The target is a rhodanese domain-containing protein from an unclassified Pedobacter.

Target sequence: MGEADITEIGGEELSVLMESSATLVVDVRELSELPKLNPKVIRQVPMSKFNTYLQTDIPQKNIVLLCQHGIRSVTAAEALNDKYGNTKNIYSLKGGIAKWQNYLKEVQR

Starting antibody Fv, numbered sequentially along each chain: VH: EVQLVESGGGLIQPGGSLRLSCVVSGFNLSKHIMSWIRQAPGKGLEWVSVILPGGFQIYADSVKGRFTISRDSSQNTLYLQMNSLRAEDTAVYYCARVNPSYGAWGQGTLVTVSS VL: DIQMTQSPSPLSASVGDRVTITCQASQDISDELNWYQQKPGKAPKLLIHDASTLQAGVPSRFSGSGSGTDFTFTISSLQPEDIATYYCQQMLRYPKTFGGGTKVEIK

Backbone model:
């Protein structure tokens, strides 16, 4: 009941969530896009390959999607929410990398 | 229709305990960031606490160690457990849905801490 | 903690006046600022989020601007129903602090 909307979060919420080992952060930008993020911390799964990724089993309970401006990441989050429903907490970074670069530097350390 | 209804306020002596409830309807409580905000009589708004969908809790320094935010998704209810109450905790307590913005608030429940 | 300073407080104006309220953050908060209207005995009502975005259903006479540390809330032509206390809130970091409020009164 109600809206099946995606939880959009800011940089402080991202920082809090990433303190947990149960959180996966996924960058859905295409490989050619800049700036590059640390692949040891943030997994890259381009939107162009996201359907293949949906066929895999993601063990983490919290999944945060991000992109450059926070638009594509909502689409990706909707797809994950459709697959996982209430078994996982799915988030999208509102405003994307463009808005939250300083927080992304902090969480990638 | 989104609705939030607080209850559980009342008169309590200093050192006492009280649990506030916020029953929500029109949205899935477990998919949203939820917050408690308070307002002392005649004063401004003070942020108190939030709980994220994954259960992460954050508190204002003034209430850390005394207040606990929690929820029961099966009852679509947010809670604020208030222990070791002080006179300065006297306020109307509001629950609010935070994301995408603080656009949905309850009408508040009054807590009065007085001897 | 980020301190939010509102001015003026209080503010007296006549119906039809342009009303301007300012909010200053103690550090850069980008556009992470909300504006609320609160009438006596009622919960706050969100008017503007992300500094300048009007909440759905909010009359166009309300507007917000600013980024960084200095923010402005404007009522282009004050109406009798706009008599209320207005609050800003920064949304960048916990605790998500409010300004002290600006009570708008009829002259």
């Amino acid at each position: 009941m109600g809206e099946a909307d995606i939880t959009e979060i800011g940089g402080e919420e991202l920082s809090v969530l990433m303190e947990s080992s149960a959180t996966l952060v996924v960058d859905v930008r295409e490989l050619s896009e800049l700036p590059k993020l640390n692949p040891k911390v943030i997994r890259q799964v381009p939107m162009s390959k996201f359907n293949t990724y949906l066929q895999t089993d993601i063990p983490q309970k919290n999944i945060v999607l991000l992109c450059q401006h926070g638009i594509r990441s909502v689409t990706a989050a909707e797809a994950l929410n459709d697959k996982y429903g209430n078994t996982k907490n799915i988030y999208s970074l509102k405003g994307g990398i463009a808005k939250w670069q300083n927080y992304l530097k902090e969480v990638q350390r | 229709e989104v609705q939030l209804v607080e209850s559980g306020g009342g008169l309590i002596q200093p050192g006492g305990s009280l649990r506030l409830s916020c029953v929500v309807s029109g949205f899935n409580l477990s998919k949203h960031i939820m917050s408690w905000i308070r307002q002392a009589p005649g004063k401004g708004l003070e942020w108190v606490s939030v709980i994220l969908p994954g259960g992460f809790q954050i508190y204002a320094d003034s209430v850390k160690g005394r207040f606990t935010i929690s929820r029961d998704s099966s009852q679509n209810t947010l809670y604020l457990q208030m222990n070791s109450l002080r006179a300065e905790d006297t306020a109307v307590y509001y629950c609010a849905r935070v994301n995408p913005s603080y656009g949905a608030w309850g009408q508040g429940t009054l807590v009065t801490v007085s001897s | 903690d980020i301190q939010m300073t509102q001015s003026p407080s209080p503010l007296s104006a006549s119906v039809g006046d342009r009303v301007t309220i300012t909010c200053q953050a103690s550090q850069d908060i980008s556009d992470e600022l909300n504006w609320y209207q609160q009438k006596p005995g009622k919960a706050p009502k969100l008017l503007i989020h992300d500094a300048s975005t009007l909440q759905a259903g909010v009359p166009s006479r309300f507007s917000g601007s600013g980024s960084g540390t200095d923010f402005t809330f404007t009522i282009s032509s004050l109406q009798p129903e706009d008599i209320a206390t207005y609050y800003c809130q920064q949304m960048l970091r916990y605790p998500k602090t409010f300004g002290g409020g600006t009570k708008v009164e009829i002259k």

All structures and binding outcomes here are computed predictions, not measurements.

Round 1 changes heavy-chain histidine 32 to serine and phenylalanine 56 to tyrosine. The calculation has no preference, so the starting design remains the running best. His32 only grazes the target, leaving little to lose. Tyr56 still rests against target Val16 and trades contact with Leu17 and Ser20 for a hydrogen bond to Glu19, apparently an even exchange.

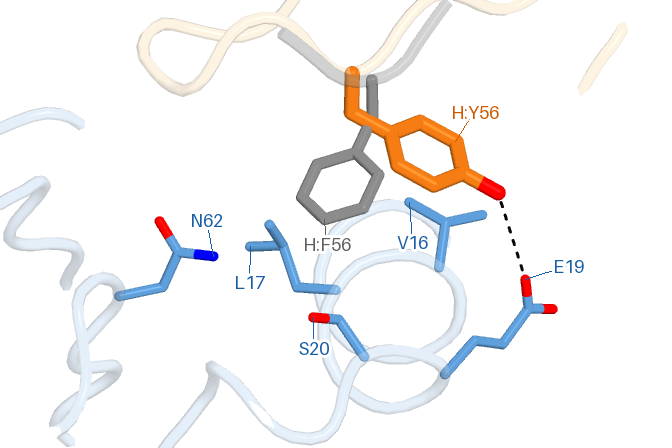
Heavy-chain phenylalanine 56 (gray) to tyrosine (orange), with target Val16, Leu17, Glu19 and Ser20 (blue). The close-ups each come from a single predicted structure, whose polar contacts are dashed; the text goes by what most predictions agree on, which may be fewer bonds.

Round 2 pairs heavy-chain histidine 32 to serine with light-chain leucine 92 to phenylalanine, and is neither favored nor disfavored. Like the leucine, Phe92 lies against target Trp100 and Tyr103, though a backbone hydrogen bond to Tyr103 disappears.

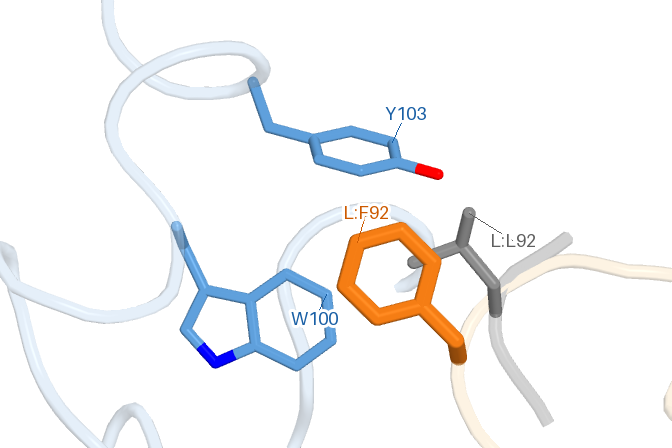
Light-chain leucine 92 to phenylalanine, beside target Trp100 and Tyr103.

Round 3 takes heavy-chain leucine 52 to glutamine and light-chain tyrosine 94 to arginine. The calculation strongly disfavors this. Beforehand, Leu52 sits against target Glu13 and Leu17, while Tyr94 covers target Glu12 and Glu13 and hydrogen-bonds to the latter. The variant cannot be placed reliably, so losing these contacts is only a possible explanation.

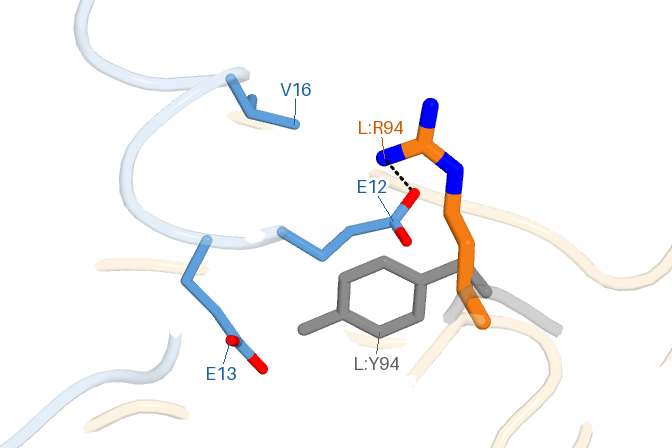
Light-chain tyrosine 94 to arginine, with target Glu12, Glu13 and Val16.

Round 4 combines heavy-chain phenylalanine 27 to histidine and lysine 31 to glutamine with light-chain leucine 92 to aspartate. The result is about level. Position 27 stays out of contact, Gln31 loses hydrogen bonds to target Asn81 and Gly85, and Asp92 only brushes target Trp100 and Tyr103. The contacts do not explain why these losses are tolerated.

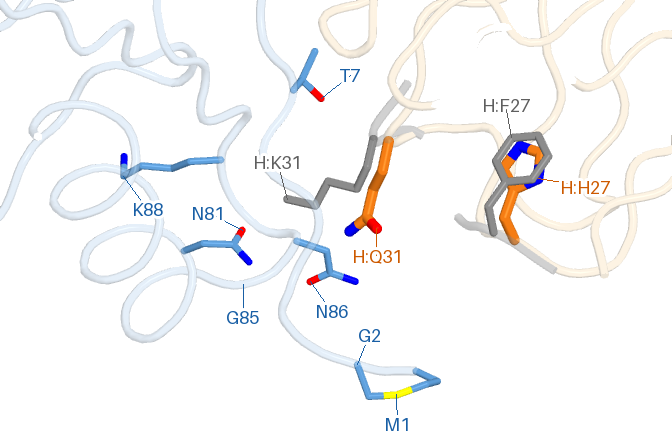
Heavy-chain lysine 31 to glutamine and phenylalanine 27 to histidine, with target Thr7, Asn81 and Gly85.

Round 5 changes heavy-chain phenylalanine 56 to tyrosine and proline 100 to glycine, plus light-chain leucine 92 to phenylalanine. Favored by the calculation, this becomes the running best. Tyr56 contacts target Val16, and light-chain Phe92 meets target Trp100 and Tyr103. Both appeared in neutral rounds, which hints at a role for heavy-chain Gly100, perhaps through loop flexibility. However, it only skims target Lys94, as the proline did, and its effect is not isolated.

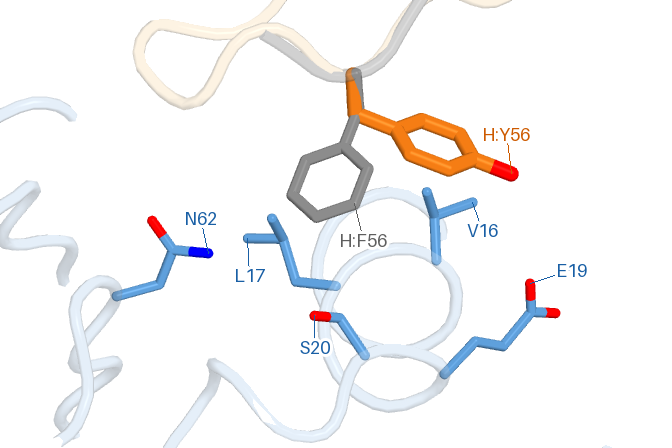
Heavy-chain phenylalanine 56 to tyrosine, near target Val16, Leu17 and Glu19.

Round 6 tries heavy-chain leucine 52 to glutamine with light-chain arginine 93 to histidine and tyrosine 94 to histidine. The set is disfavored. Gln52 keeps target Glu13 but loses Leu17, a poor partner for a polar amide. Light-chain His93 hydrogen-bonds to target Tyr103, while light-chain His94 engages target Glu12 and releases Glu13. Either loss could be responsible.

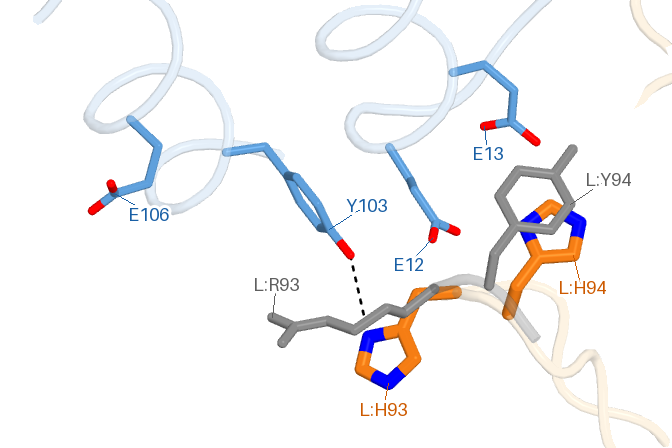
Light-chain arginine 93 and tyrosine 94 each to histidine, with target Glu12, Glu13 and Tyr103.

Round 7 brings heavy-chain asparagine 28 to histidine and light-chain aspartate 31 to tyrosine, which the calculation disfavors. His28 loses contact with target Glu3, and uncharged Tyr31 cannot keep the salt bridge to target Lys99. Light-chain Glu32 also loses its bridge to target Lys94, so weaker charge pairing is a plausible cause.

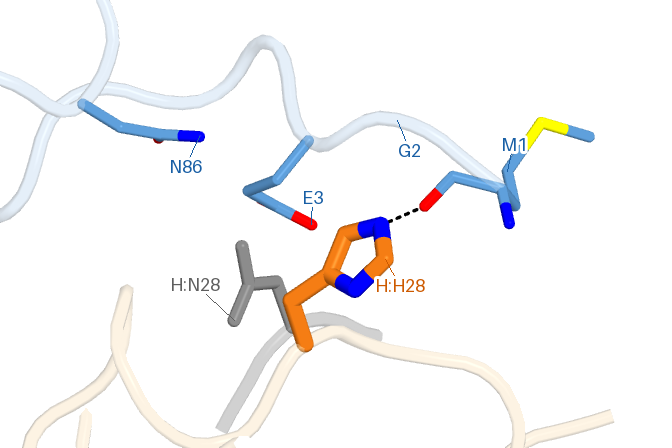
Heavy-chain asparagine 28 to histidine, with target Glu3 and Asn86.

Round 8 changes heavy-chain proline 53 to asparagine, glycine 54 to phenylalanine and tyrosine 56 to serine. It is disfavored against the running best. Asn53 shifts from target Tyr91 to Leu17 and Asn62, position 54 loses its backbone hydrogen bond to Tyr91, and the short serine hardly reaches target Val16. New contacts nearby seem not to compensate.

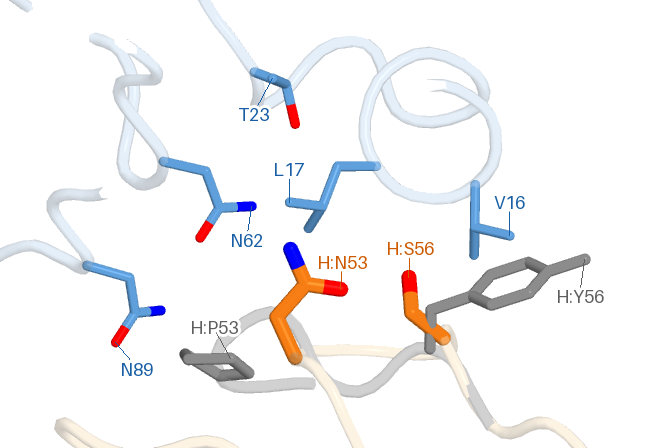
Heavy-chain proline 53 to asparagine and tyrosine 56 to serine, old binder overlaid on the new pose, with target Val16, Leu17 and Asn62.

Round 9 takes heavy-chain asparagine 28 to threonine, leucine 52 to methionine and glutamine 57 to isoleucine. The calculation is indifferent. Met52 preserves both contacts with target Glu13 and Leu17, suggesting that another hydrophobic side chain can serve here. Thr28 lets go of target Glu3, and position 57 has no lasting contact either way.

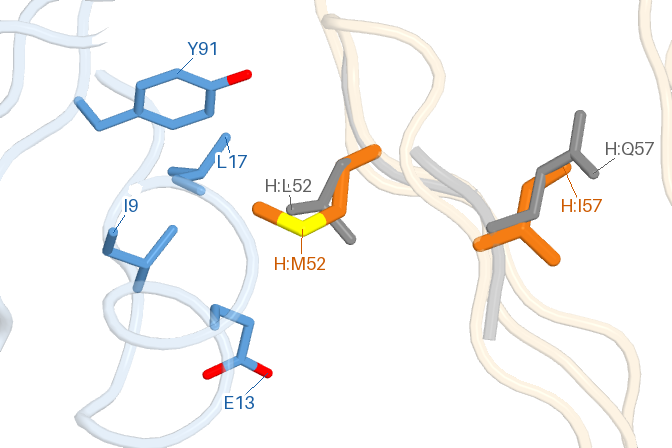
Heavy-chain leucine 52 to methionine and glutamine 57 to isoleucine, with target Glu13 and Leu17.

Round 10 joins heavy-chain glycine 26 to threonine and lysine 31 to arginine with light-chain phenylalanine 92 to alanine. This comes out disfavored. Position 26 remains peripheral, Arg31 drops the hydrogen bonds to target Asn81 and Gly85, and Ala92 replaces packing against target Trp100 and Tyr103 with a backbone hydrogen bond. These losses may matter, although round 4 tolerated similar ones in the starting design.

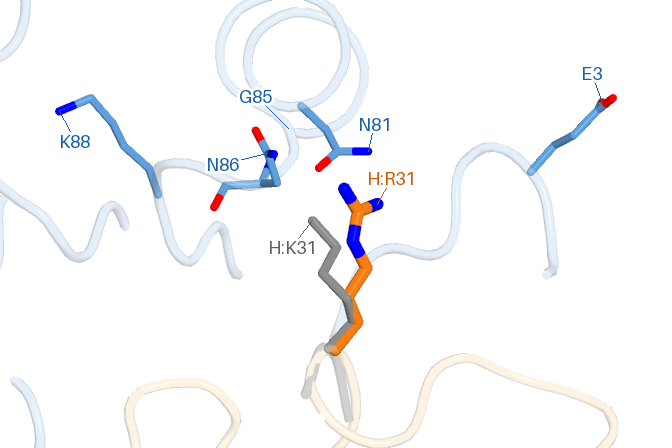
Heavy-chain lysine 31 to arginine, near target Asn81, Gly85 and Asn86.

Round 11 changes heavy-chain glycine 54 to asparagine and light-chain tyrosine 94 to asparagine, and roughly ties with the running best. Asn54 exchanges a backbone bond to target Tyr91 for contact with Leu17. Asn94 holds target Glu12 but not Glu13. Both substitutions may be harmless, or their effects may cancel.

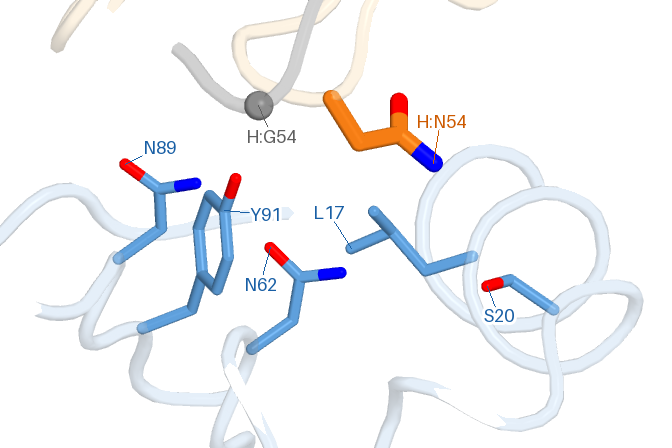
Heavy-chain glycine 54 to asparagine, with target Leu17 and Tyr91.

Round 12 tests heavy-chain isoleucine 33 to tyrosine and light-chain glutamate 32 to valine. The pair is heavily disfavored by the calculation. Tyr33 reaches beyond target Thr7 to Glu8, Ile9 and Glu13. Val32 still touches target Lys99 and Trp100 but forfeits salt bridges to Lys94 and Lys99. The missing charge is a likely cost, though the bulky tyrosine could also fit poorly.

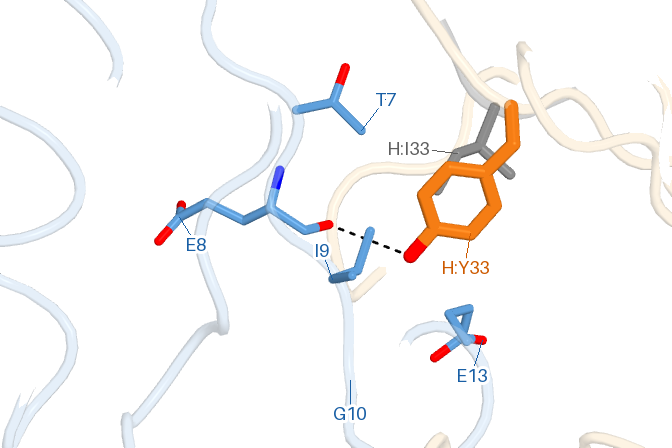
Heavy-chain isoleucine 33 to tyrosine, with target Thr7, Glu8, Ile9 and Glu13.

Round 13 makes two substitutions, heavy-chain phenylalanine 27 to arginine and light-chain arginine 93 to threonine. The prediction scarcely moves. Arg27 gains a salt bridge to target Asp5, and Thr93 replaces packing against target Tyr103 with hydrogen bonds to it and Glu12. Such polar contacts compete with water, which may limit their value.

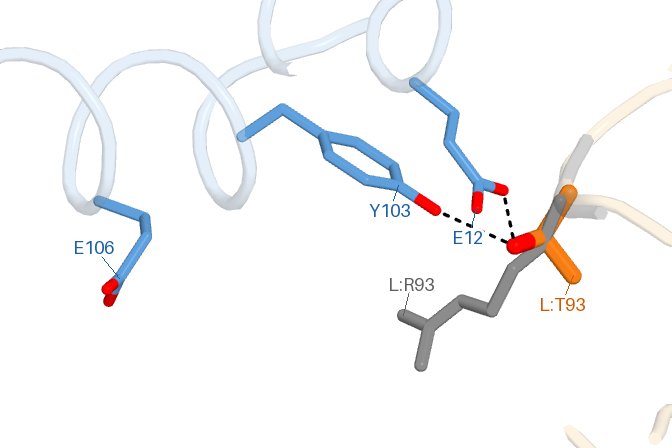
Light-chain arginine 93 to threonine, with target Glu12, Tyr103 and Glu106.

Round 14 changes heavy-chain phenylalanine 27 to isoleucine and proline 53 to aspartate, along with light-chain phenylalanine 92 to isoleucine. The calculation disfavors it by a wide margin. Position 27 remains unengaged, Asp53 leaves target Tyr91 for Asn89, and Ile92 retains target Trp100 without Tyr103. Losing contact with both target tyrosines may explain the drop, as may losing proline's rigidity.

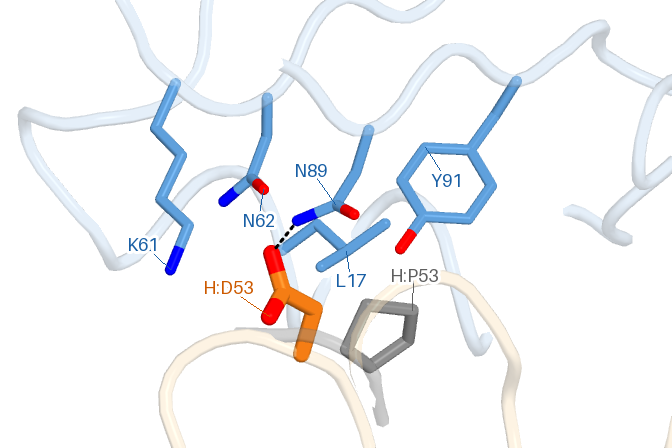
Heavy-chain proline 53 to aspartate, old binder overlaid on the new pose, with target Asn89 and Tyr91.

Round 15 pairs heavy-chain glycine 54 to asparagine with light-chain arginine 93 to lysine. The combination is favored, and both carry forward. Asn54 again swaps target Tyr91 for Leu17, while Lys93 only brushes target Glu12 and the Tyr103 ring that arginine leaned on. These contacts offer no clear reason for the gain.

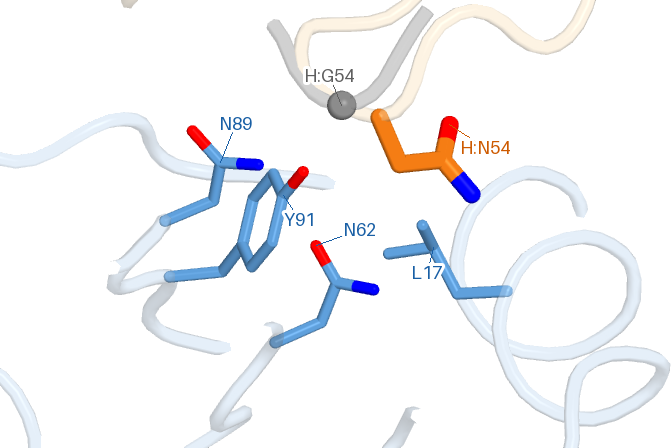
Heavy-chain glycine 54 to asparagine, near target Leu17, Asn62 and Tyr91.

Round 16 takes heavy-chain asparagine 28 to threonine, asparagine 54 to serine and isoleucine 58 to asparagine. The calculation favors this, making it the running best. Ser54 gives up target Leu17 and restores the backbone bond to Tyr91. Thr28 loses a hydrogen bond to target Asn86, and Asn58 loses a glancing contact with target Val16. The restored bond may help, but the credit cannot be separated.

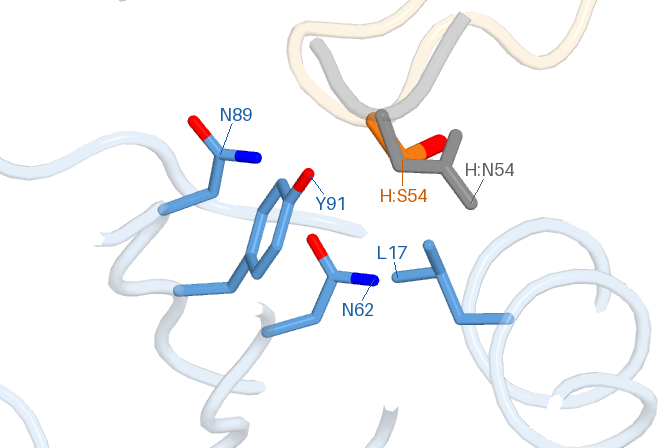
Heavy-chain asparagine 54 to serine, with target Leu17 and Tyr91.

Round 17 combines heavy-chain isoleucine 33 to leucine with light-chain aspartate 50 to asparagine and tyrosine 94 to lysine. This variant is disfavored. Leu33 loosens contact with target Thr7, and Asn50 reduces salt bridges with target Lys94 and Lys99 to a hydrogen bond with the former. Light-chain Lys94 pairs with target Glu12 but abandons Glu13. Light-chain Glu32 also loses target Lys94, again pointing to charge pairing.

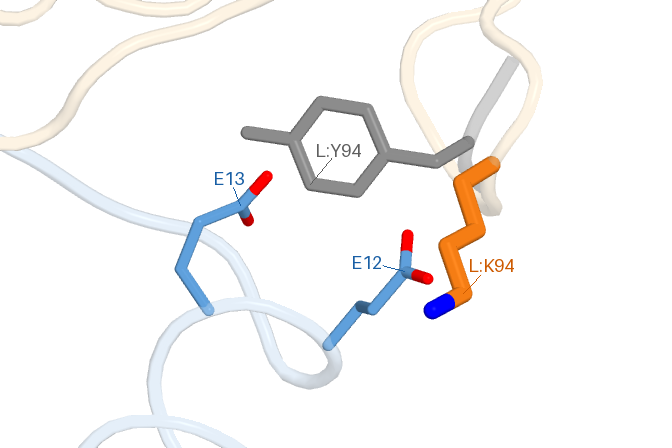
Light-chain tyrosine 94 to lysine, beside target Glu12 and Glu13.

Round 18 changes heavy-chain lysine 31 to arginine and histidine 32 to phenylalanine, plus light-chain tyrosine 94 to phenylalanine. Neither design is favored, so the running best stands. Arg31 keeps target Thr7 and Asn81 while trading Gly85 for Asn86, and Phe32 gains contact with target Asp5. Phe94 covers target Glu12 and Glu13 without tyrosine's hydrogen bond to Glu13, suggesting that the hydroxyl is dispensable.

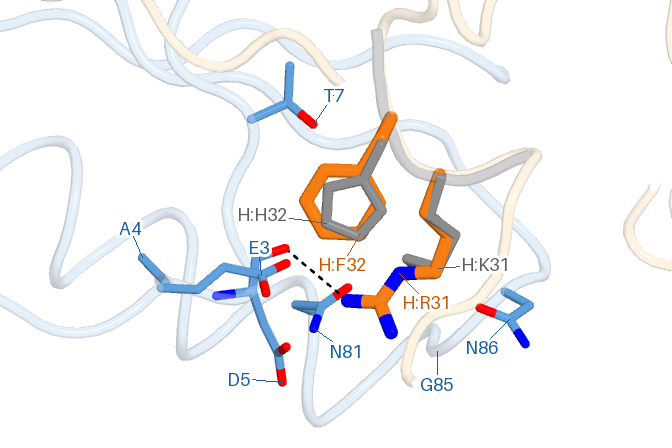
Heavy-chain lysine 31 to arginine and histidine 32 to phenylalanine, with target Asp5, Asn81 and Asn86.

The overall best comes from round 16 and is strongly favored over the start, with a confidently predicted interface. It carries heavy-chain Thr28, Ser54, Tyr56, Asn58 and Gly100, and light-chain Phe92 and Lys93.

Its sequence: VH: EVQLVESGGGLIQPGGSLRLSCVVSGFTLSKHIMSWIRQAPGKGLEWVSVILPSGYQNYADSVKGRFTISRDSSQNTLYLQMNSLRAEDTAVYYCARVNGSYGAWGQGTLVTVSS VL: DIQMTQSPSPLSASVGDRVTITCQASQDISDELNWYQQKPGKAPKLLIHDASTLQAGVPSRFSGSGSGTDFTFTISSLQPEDIATYYCQQMFKYPKTFGGGTKVEIK

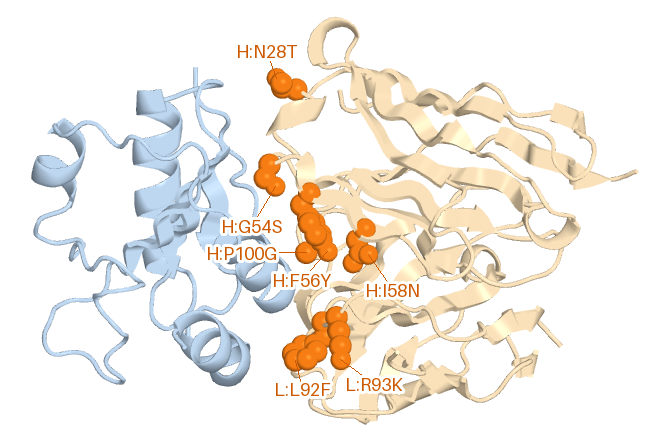
The final complex, with the target pale blue, the binder pale orange and substituted side chains as orange spheres.

The predictions favor acidic side chains at light-chain 31, 32 and 50, facing target Lys94 and Lys99. Aromatic rings suit light-chain 92, against target Trp100 and Tyr103, and light-chain 94, across target Glu12 and Glu13, where light-chain Lys96 adds a salt bridge. On the heavy chain, they favor a hydrophobic residue at 52 for target Leu17, proline at 53 and a small residue at 54 for target Tyr91, and an aromatic at 56 for target Val16. Isoleucine at heavy-chain 33 and a hydrogen-bond donor at 31 engage target Thr7 and Asn81, respectively.

Because the substitutions come in groups, these preferences are inferences. The calculations argue most consistently against neutralizing those light-chain acids, putting glutamine at heavy-chain 52, replacing heavy-chain Pro53 or Ile33, and placing a positive charge at light-chain 94, despite the target glutamates beside it.